Q: The target is a TetR family transcriptional regulator C-terminal domain-containing protein from an unclassified Streptomyces.

Target sequence: MAHYLAGAVDDDRDTCIARYELFLEVARRPHLRPALDAWGDAQRRAFAVELAAAGADDPEGDAAHLLTLLNGLILEQLAAPEPDFERTRLRPAIERYLVGPGSGGAM

Starting minibinder: RRISEENVERLFNRLMLQQILQQFAFKGARKRVRRRAEDSDDDDDSDDAIDSLLKEILDQLANDDDAKDAMPSDFDNFDDVLDALERISKRRR

Predicted complex (target, then binder):
Amino acid sequence: MAHYLAGAVDDDRDTCIARYELFLEVARRPHLRPALDAWGDAQRRAFAVELAAAGADDPEGDAAHLLTLLNGLILEQLAAPEPDFERTRLRPAIERYLVGPGSGGAM
Amino acid sequence: RRISEENVERLFNRLMLQQILQQFAFKGARKRVRRRAEDSDDDDDSDDAIDSLLKEILDQLANDDDAKDAMPSDFDNFDDVLDALERISKRRR
């Protein structure tokens, strides 16, 4: 999985960039917002299903936060590529969110 | 402590798989829409033409059943999901 995700960001940068360019175009085209919202809602629901199955108390809220976090991480990788993105940036950030506050050094 | 460490690894892998599926879905939708525009010999770069292309991409993304069907609710082996995604990509050719 790690190699595949890193390959998608690094090897298909044009597609990743185009995705965020689409978000910015919708910002200038308000009548497209319902369609973008439908796509975003489907993504959020899919995350929420996984989060609920894993025991999250607020799956919908966690899904929204994780998608925002993930998009920010990907945009940073596009701007300043690092070879170990999944291991050094993506996984630590997502897992830290999932484990929750106060667990940063305690195990 | 919201999610146990036992579940964190599995959950992380499932969330990443969803992102990979979305990337494939977006890539496919974008390719199909661009190919139709090129085949029509339509060089209209008007705001209305761009608007229609963006709408079509978004509509395909909201309704892409192949990506949704490949979701790992029944995932036993991640490699099997990747193989399924490659088969979908080949069929689009």

A: All the structures and binding outcomes discussed here come from computation, and none has been measured.

Q: Round 1 is N7→Q/K55→R. Binder N7, in helix 1, grazes target A54, and K55, in helix 2, rests on target L32. What happens?

A: The ranking is essentially unchanged, and the starting design stays the baseline. Q7 reaches target A54 more fully, while R55 keeps the L32 contact. Both mutations preserve the side chain's character, which may explain the tolerance.

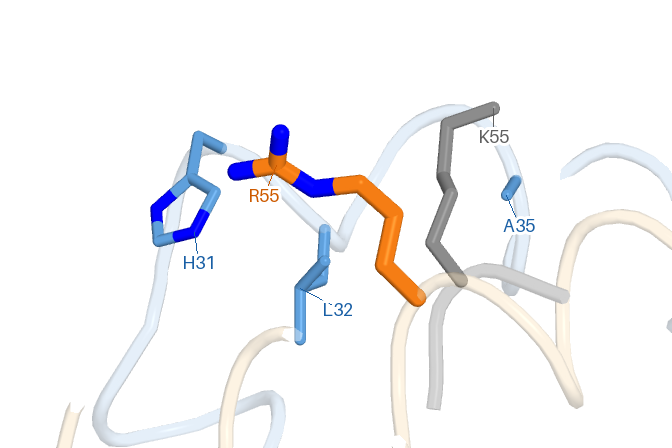
K55→R near target H31, L32 and A35, with the old side chain gray, the new one orange and target residues blue. These views use one predicted model apiece and draw its polar contacts as dashes; the text goes by what most predictions agree on, which may be fewer bonds.

Q: Round 2 is I3→L/E5→Y. Binder I3, in the opening loop, lies against target A54, A56 and L98 and shares a backbone hydrogen bond with L98. E5, in helix 1, has no lasting partner.

A: This is a far poorer predicted binder, with no reliable placement on the target. Isoleucine's branching may suit the extended backbone beside target L98, but losing the binder's E5 could equally be responsible.

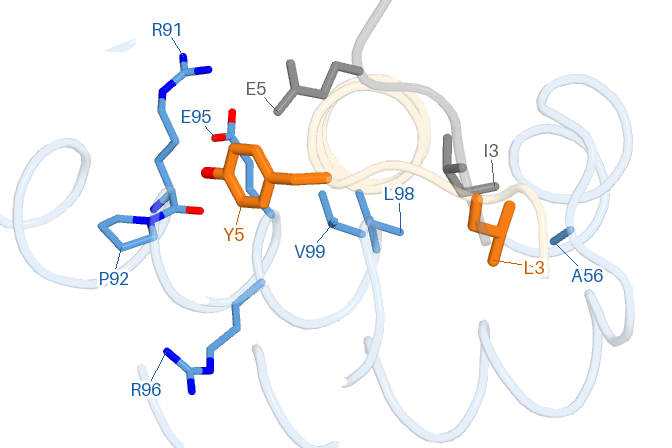
I3→L/E5→Y laid onto the baseline pose, near target A56, R91, E95, L98 and V99.

Q: Round 3 tries L58→D/L61→Y in helix 2. Binder L58 nestles among target L22, A35, L36 and W39, and L61 also touches W39.

A: The modelled interface deteriorates, and the binder shifts. D58 retains only target A35, while Y61 meets A38 and W39. A charge probably suits this hydrophobic patch poorly, though the bulky tyrosine may contribute.

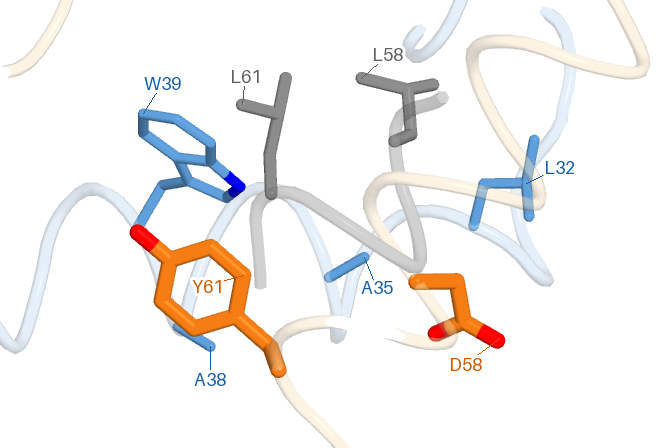
L58→D/L61→Y near target L32, A35, A38 and W39, with the old binder laid onto the new pose.

Q: What about R30→L/L58→Q in round 4? Binder R30, in helix 1, leans on target A18, and L58 occupies that same patch.

A: It ranks about level, so the baseline stays. L30 only brushes target A18, and Q58 trades the leucine's partners for A38. New packing elsewhere, including binder F26 on target W39 and binder I50 on target L22, may compensate.

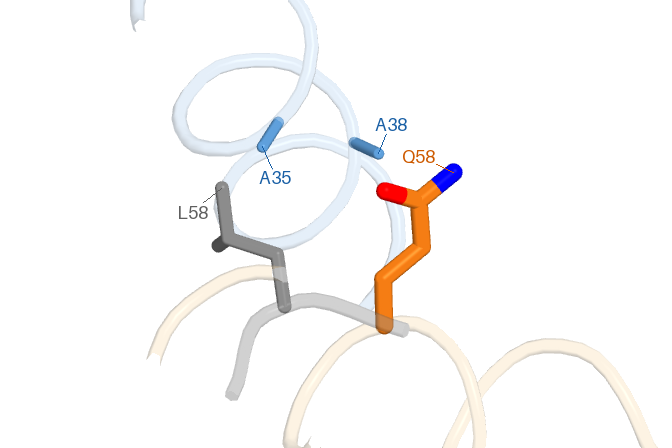
L58→Q near target A35 and A38, with the old binder laid onto the new pose.

Q: Round 5 is E9→H/L11→R, both in helix 1. Binder E9 skims target R91, while L11 sits among target E50, L51, A54 and L98.

A: The variant underperforms in silico, and its position on the target is uncertain. Arginine plausibly fits badly in the largely nonpolar site that held leucine, although the histidine's effect cannot be separated.

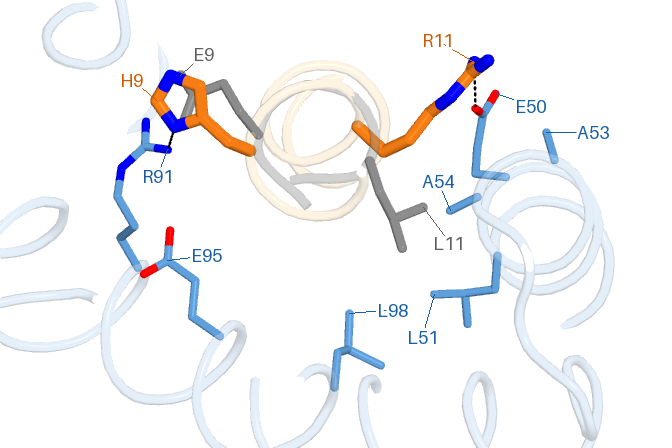
L11→R/E9→H near target E50, L51, A54, R91, E95 and L98.

Q: Round 6 pairs E5→I/K27→A in helix 1. Binder E5 has no stable contact, and K27 touches target T15 and forms a salt bridge with D12.

A: These mutations are expected to reduce affinity sharply, and no dependable pose emerges. Alanine cannot make the salt bridge. However, both large losses so far replace binder E5 with a bulky uncharged residue, so it may matter in a way the contacts do not show.

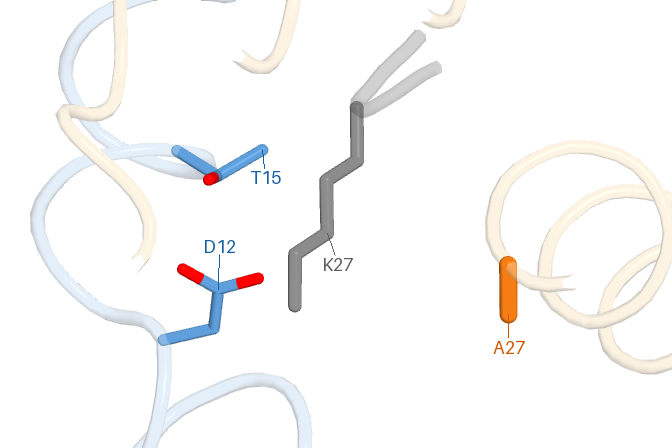
K27→A laid onto the baseline pose, near target D12 and T15.

Q: In round 7, N13→L/R30→P alters helix 1 again. Binder N13 touches target M1, and R30 touches target A18.

A: It ranks lower. L13 moves to target A2, and P30 has no consistent partner. Since leucine was tolerated at binder position 30, proline's disruption of helical hydrogen bonding is a likelier cause than losing arginine, though L13 remains a suspect.

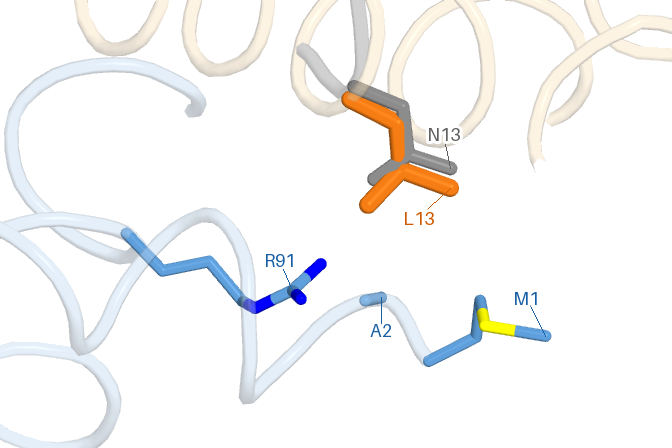
N13→L near target M1, A2 and R91.

Q: Round 8 is R2→N/R30→K. Binder R2, in the opening loop, lightly touches target L98, V99 and G100, and R30 rests on target A18.

A: Predicted binding holds steady, and the baseline is kept. N2 hydrogen-bonds to target D57, while K30 grazes D14, T15 and A18. Neither arginine appears essential in this design.

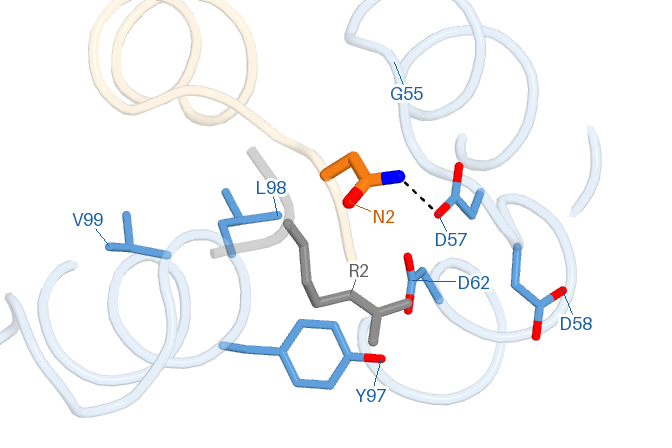
R2→N near target D57, D62, Y97, L98 and V99.

Q: Round 9 brings K27→L/D51→I. Binder K27 pairs with target D12 and touches T15. D51, in helix 2, forms a salt bridge with target R29 and a hydrogen bond with H31.

A: The result is a poorer predicted binder, in a shifted pose. L27 keeps target T15, and I51 settles against L32. Both salt bridges disappear, suggesting that nonpolar contact cannot replace charge pairing at one or both sites.

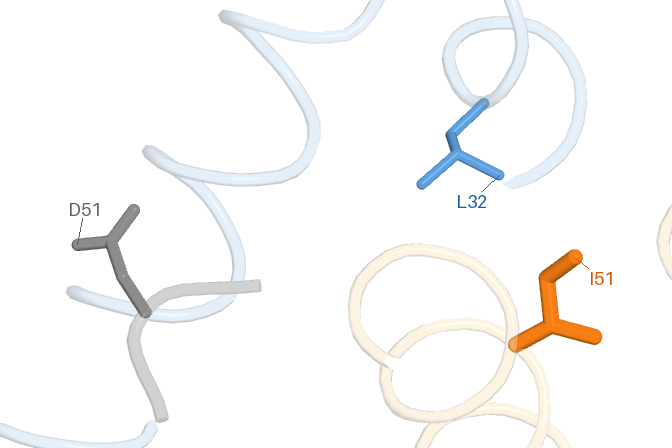
D51→I beside target L32, with the old binder laid onto the new pose.

Q: Round 10 is L15→R/F24→T in helix 1. Binder L15 lies on target F47 and E50, while F24 makes no regular contact with the target.

A: It ranks far lower, and the binder cannot be placed with confidence. Arginine may be hard to bury against target F47, even with E50 nearby. Removing phenylalanine could also weaken the binder's own fold.

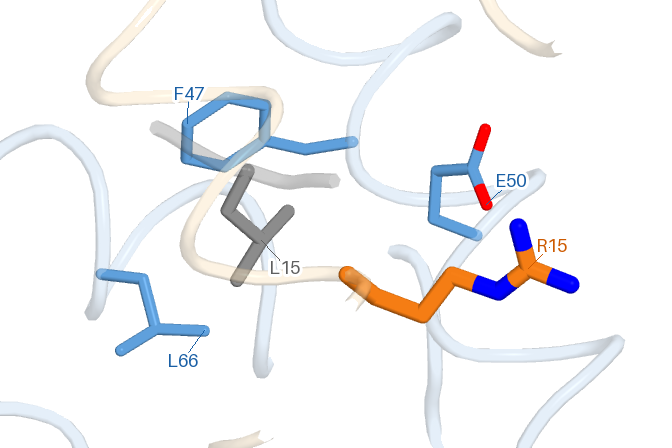
L15→R laid onto the baseline pose, near target F47, E50 and L66.

Q: Round 11 is R1→G/F12→Y. Binder R1, at the chain's tip, brushes target V99. F12, in helix 1, lies against target L90, R91 and I94.

A: This outperforms the baseline in silico and replaces it. Y12 keeps the ring's contacts and adds a hydrogen bond to target E86, while G1 grazes V99 and G100. A hydroxyl reaching an acid at the edge of a hydrophobic patch is a plausible gain, but glycine may share the credit.

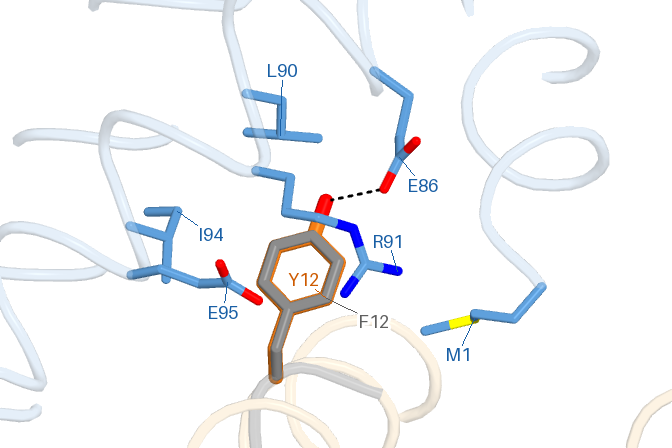
F12→Y near target E86, L90, R91 and I94.

Q: Round 12 adds E9→D/L58→Q to that baseline. Binder E9 is just within reach of target R91 and E95, and L58 contacts target L22, A35 and L36.

A: The modelled interface deteriorates and the pose moves, although D9 forms a salt bridge with target R91 and Q58 hydrogen-bonds to the backbone of A35. Lost hydrophobic packing may outweigh those bonds. Yet L58→Q was tolerated in round 4, so its cost may depend on context, or aspartate, a weaker helix former, may be responsible.

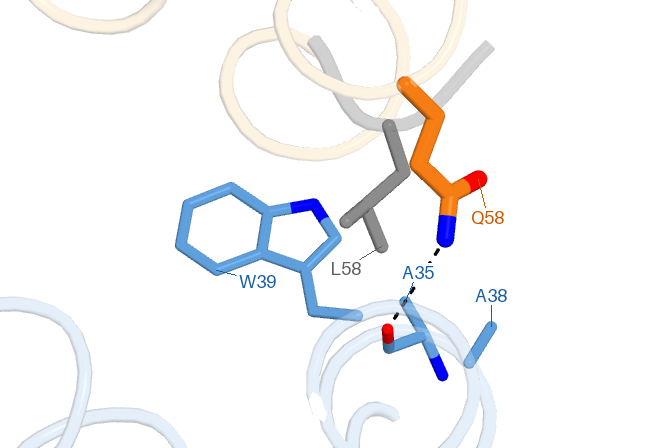
L58→Q near target A35, A38 and W39, with the old binder laid onto the new pose.

Q: Round 13 tries Q22→S/D51→E. Binder Q22, in helix 1, hydrogen-bonds to target W39 and touches Q43. D51 engages target R29 and H31.

A: There is no clear change in rank, and the baseline stands. S22 hydrogen-bonds to target Q43, while E51 leaves R29 and H31 for L32. The salt bridge from binder position 51 therefore looks dispensable, pointing to K27→L or the loss of negative charge in round 9.

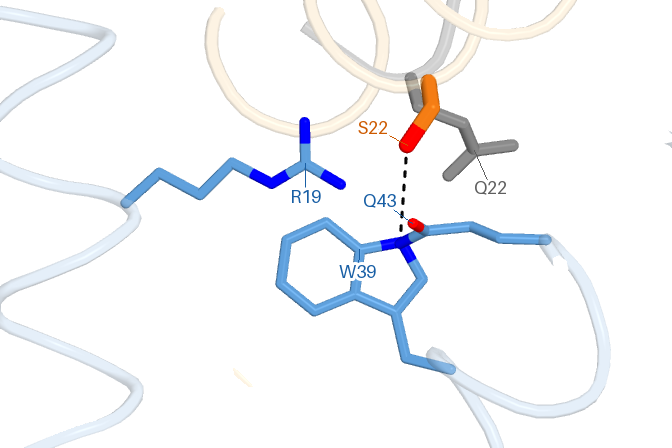
Q22→S near target R19, W39 and Q43.

Q: Round 14 is Q19→L/I20→K in helix 1. Binder Q19 contacts target F47 and L70, and I20 contacts target Y4 and L5.

A: It performs comparably in silico and is not adopted. L19 keeps target L70, while K20 only skims Y4 and A8. Either both positions are tolerant, or a more hydrophobic residue at 19 offsets the packing lost at 20.

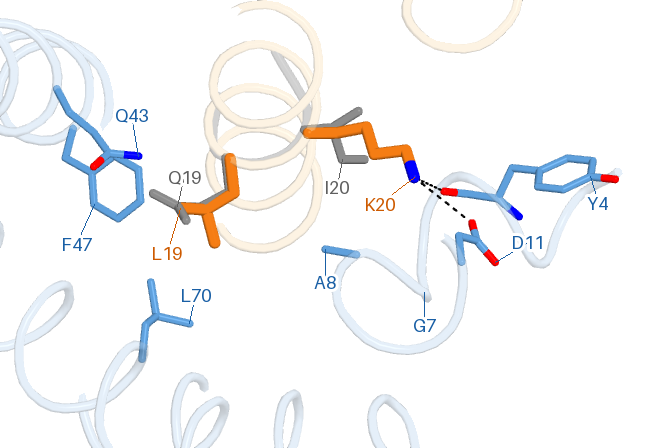
Q19→L/I20→K near target Y4, A8, F47 and L70.

Q: Round 15 is R34→K/L61→A. Binder R34, in helix 1, has no persistent target partner, and L61 rests on target W39.

A: This is a better predicted binder and becomes the baseline. K34 still has no partner, and A61 still touches target W39. Binder A62 now reaches that ring too, and binder F26 gains target L22. A smaller residue may let helix 2 sit closer, though neither mutation is tested alone.

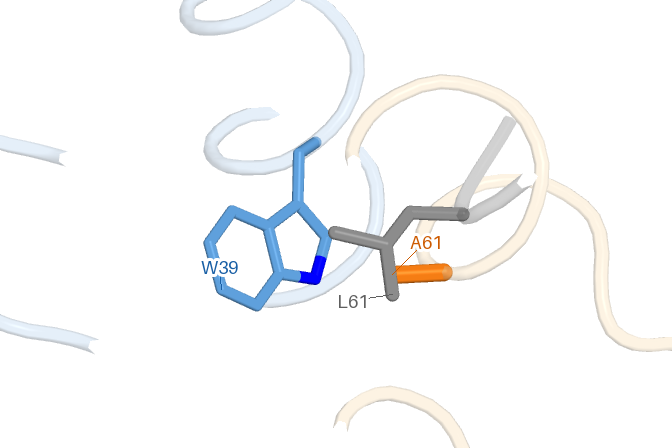
L61→A beside target W39.

Q: Round 16 is V8→R/Q19→A in helix 1. Binder V8 contacts target E95, L98 and V99, and Q19 now touches target L70.

A: The pair is expected to enhance affinity and is carried forward. R8 stays on target L98 and V99, while A19 lightly touches L5, F47 and L70. Binder R2 gains hydrogen bonds to the backbone of target Y97 and V99. That firmer loop attachment may help, as may removing a polar group from hydrophobic surroundings, but the contacts do not single out either mutation.

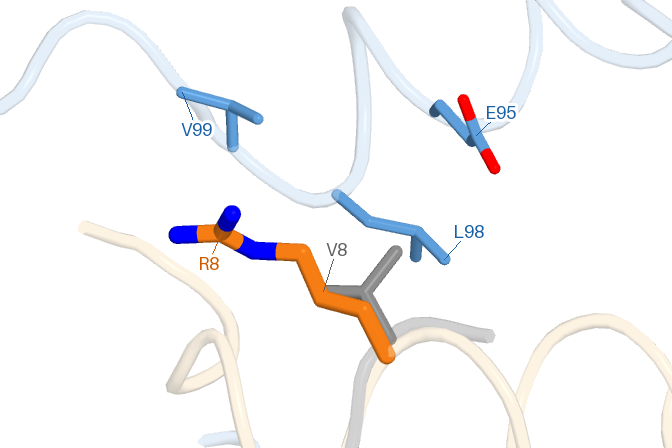
V8→R near target E95, L98 and V99.

Q: Round 17 is Q18→K/F78→P. Binder Q18, in helix 1, lies along target A46, F47 and E50, hydrogen-bonding to E50. F78, in helix 4, touches target M1.

A: It ranks lower, even though K18 keeps those neighbors, forms a salt bridge with target E50 and hydrogen-bonds to the A46 backbone. P78 still touches target M1. The contacts do not explain the decline, but proline may disturb helix 4.

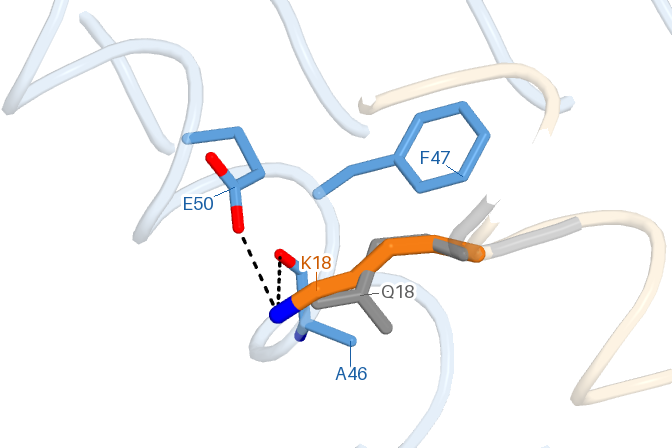
Q18→K near target A46, F47 and E50.

Q: Round 18 is L54→A/F78→P. Binder L54, in helix 2, fits against target L22, E25 and L32, and F78 meets target M1.

A: The variant is a poorer predicted binder. A54 barely reaches target L22 and L32, and P78 loses steady contact. Alanine probably underfills the leucine's site, but the proline again clouds the interpretation.

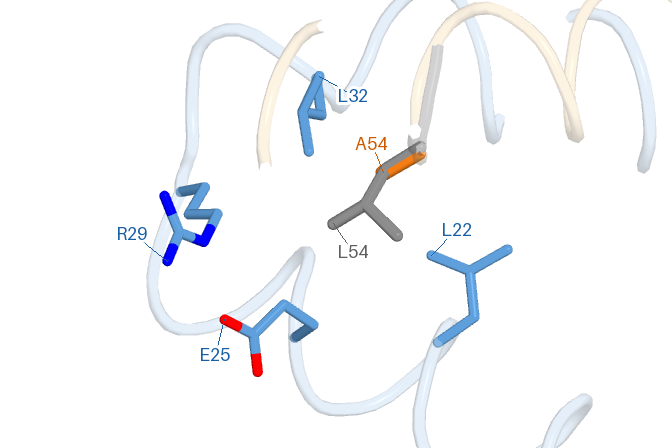
L54→A near target L22, E25, R29 and L32.

Q: Round 19 is R14→N/F78→P. Binder R14, in helix 1, forms a salt bridge with target E50, and F78 lies on target M1.

A: This underperforms in silico. N14 makes only a hydrogen bond in place of the salt bridge, and binder L15 and Q18 lose their hold on target E50. P78 keeps target M1. The lost charge may matter, but every variant containing F78→P declines, so proline could be the common cause.

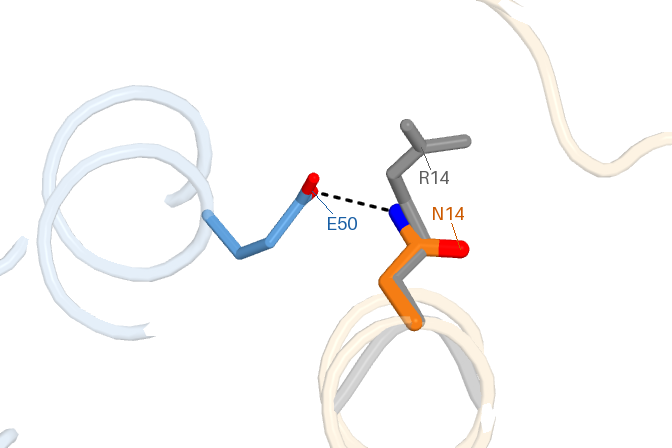
R14→N beside target E50.

Q: Which design is best overall?

A: The round 16 baseline, carrying R1→G/V8→R/F12→Y/Q19→A/R34→K/L61→A. It ranks far higher than the start, and its interface is predicted with confidence.

Final sequence: GRISEENRERLYNRLMLQAILQQFAFKGARKRVKRRAEDSDDDDDSDDAIDSLLKEILDQAANDDDAKDAMPSDFDNFDDVLDALERISKRRR

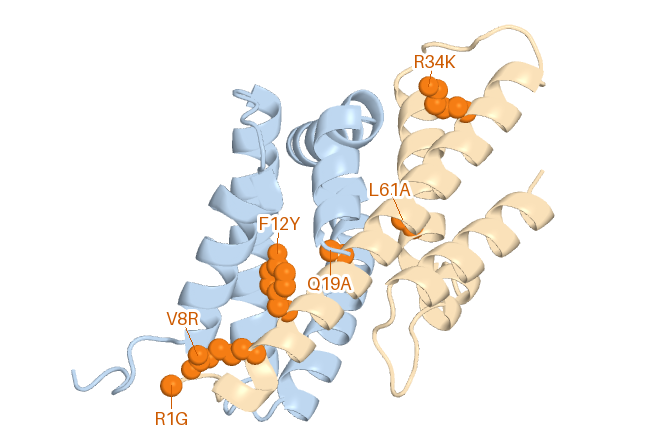
The final complex, with the target pale blue, the binder pale orange and side chains that differ from the start shown as orange spheres.

Q: What does this target want from a binder?

A: The predictions favor hydrophobic side chains at binder I3, L11 and L15, covering target F47, L51, A54 and L98, with the opening loop bonded to the target backbone around L98. They favor tyrosine at binder 12, lying on target I94 and reaching E86. In helix 2, leucines at binder 54 and, less strictly, 58 cover target L22, L32 and L36, while a small residue at binder 61 suits target W39. The best design also has arginine at binder 8 and alanine at 19.

Around this packing, the predictions favor positive residues at binder 14 and 27 opposite target E50 and D12, and acids at binder 47 and 51 near target R29. They disfavor charges at binder 11, 15 and 58, prolines at 30 and 78, and bulky uncharged replacements for binder E5. Because the mutations come in pairs, each single-position preference is an inference, and an added salt bridge does not guarantee better predicted binding.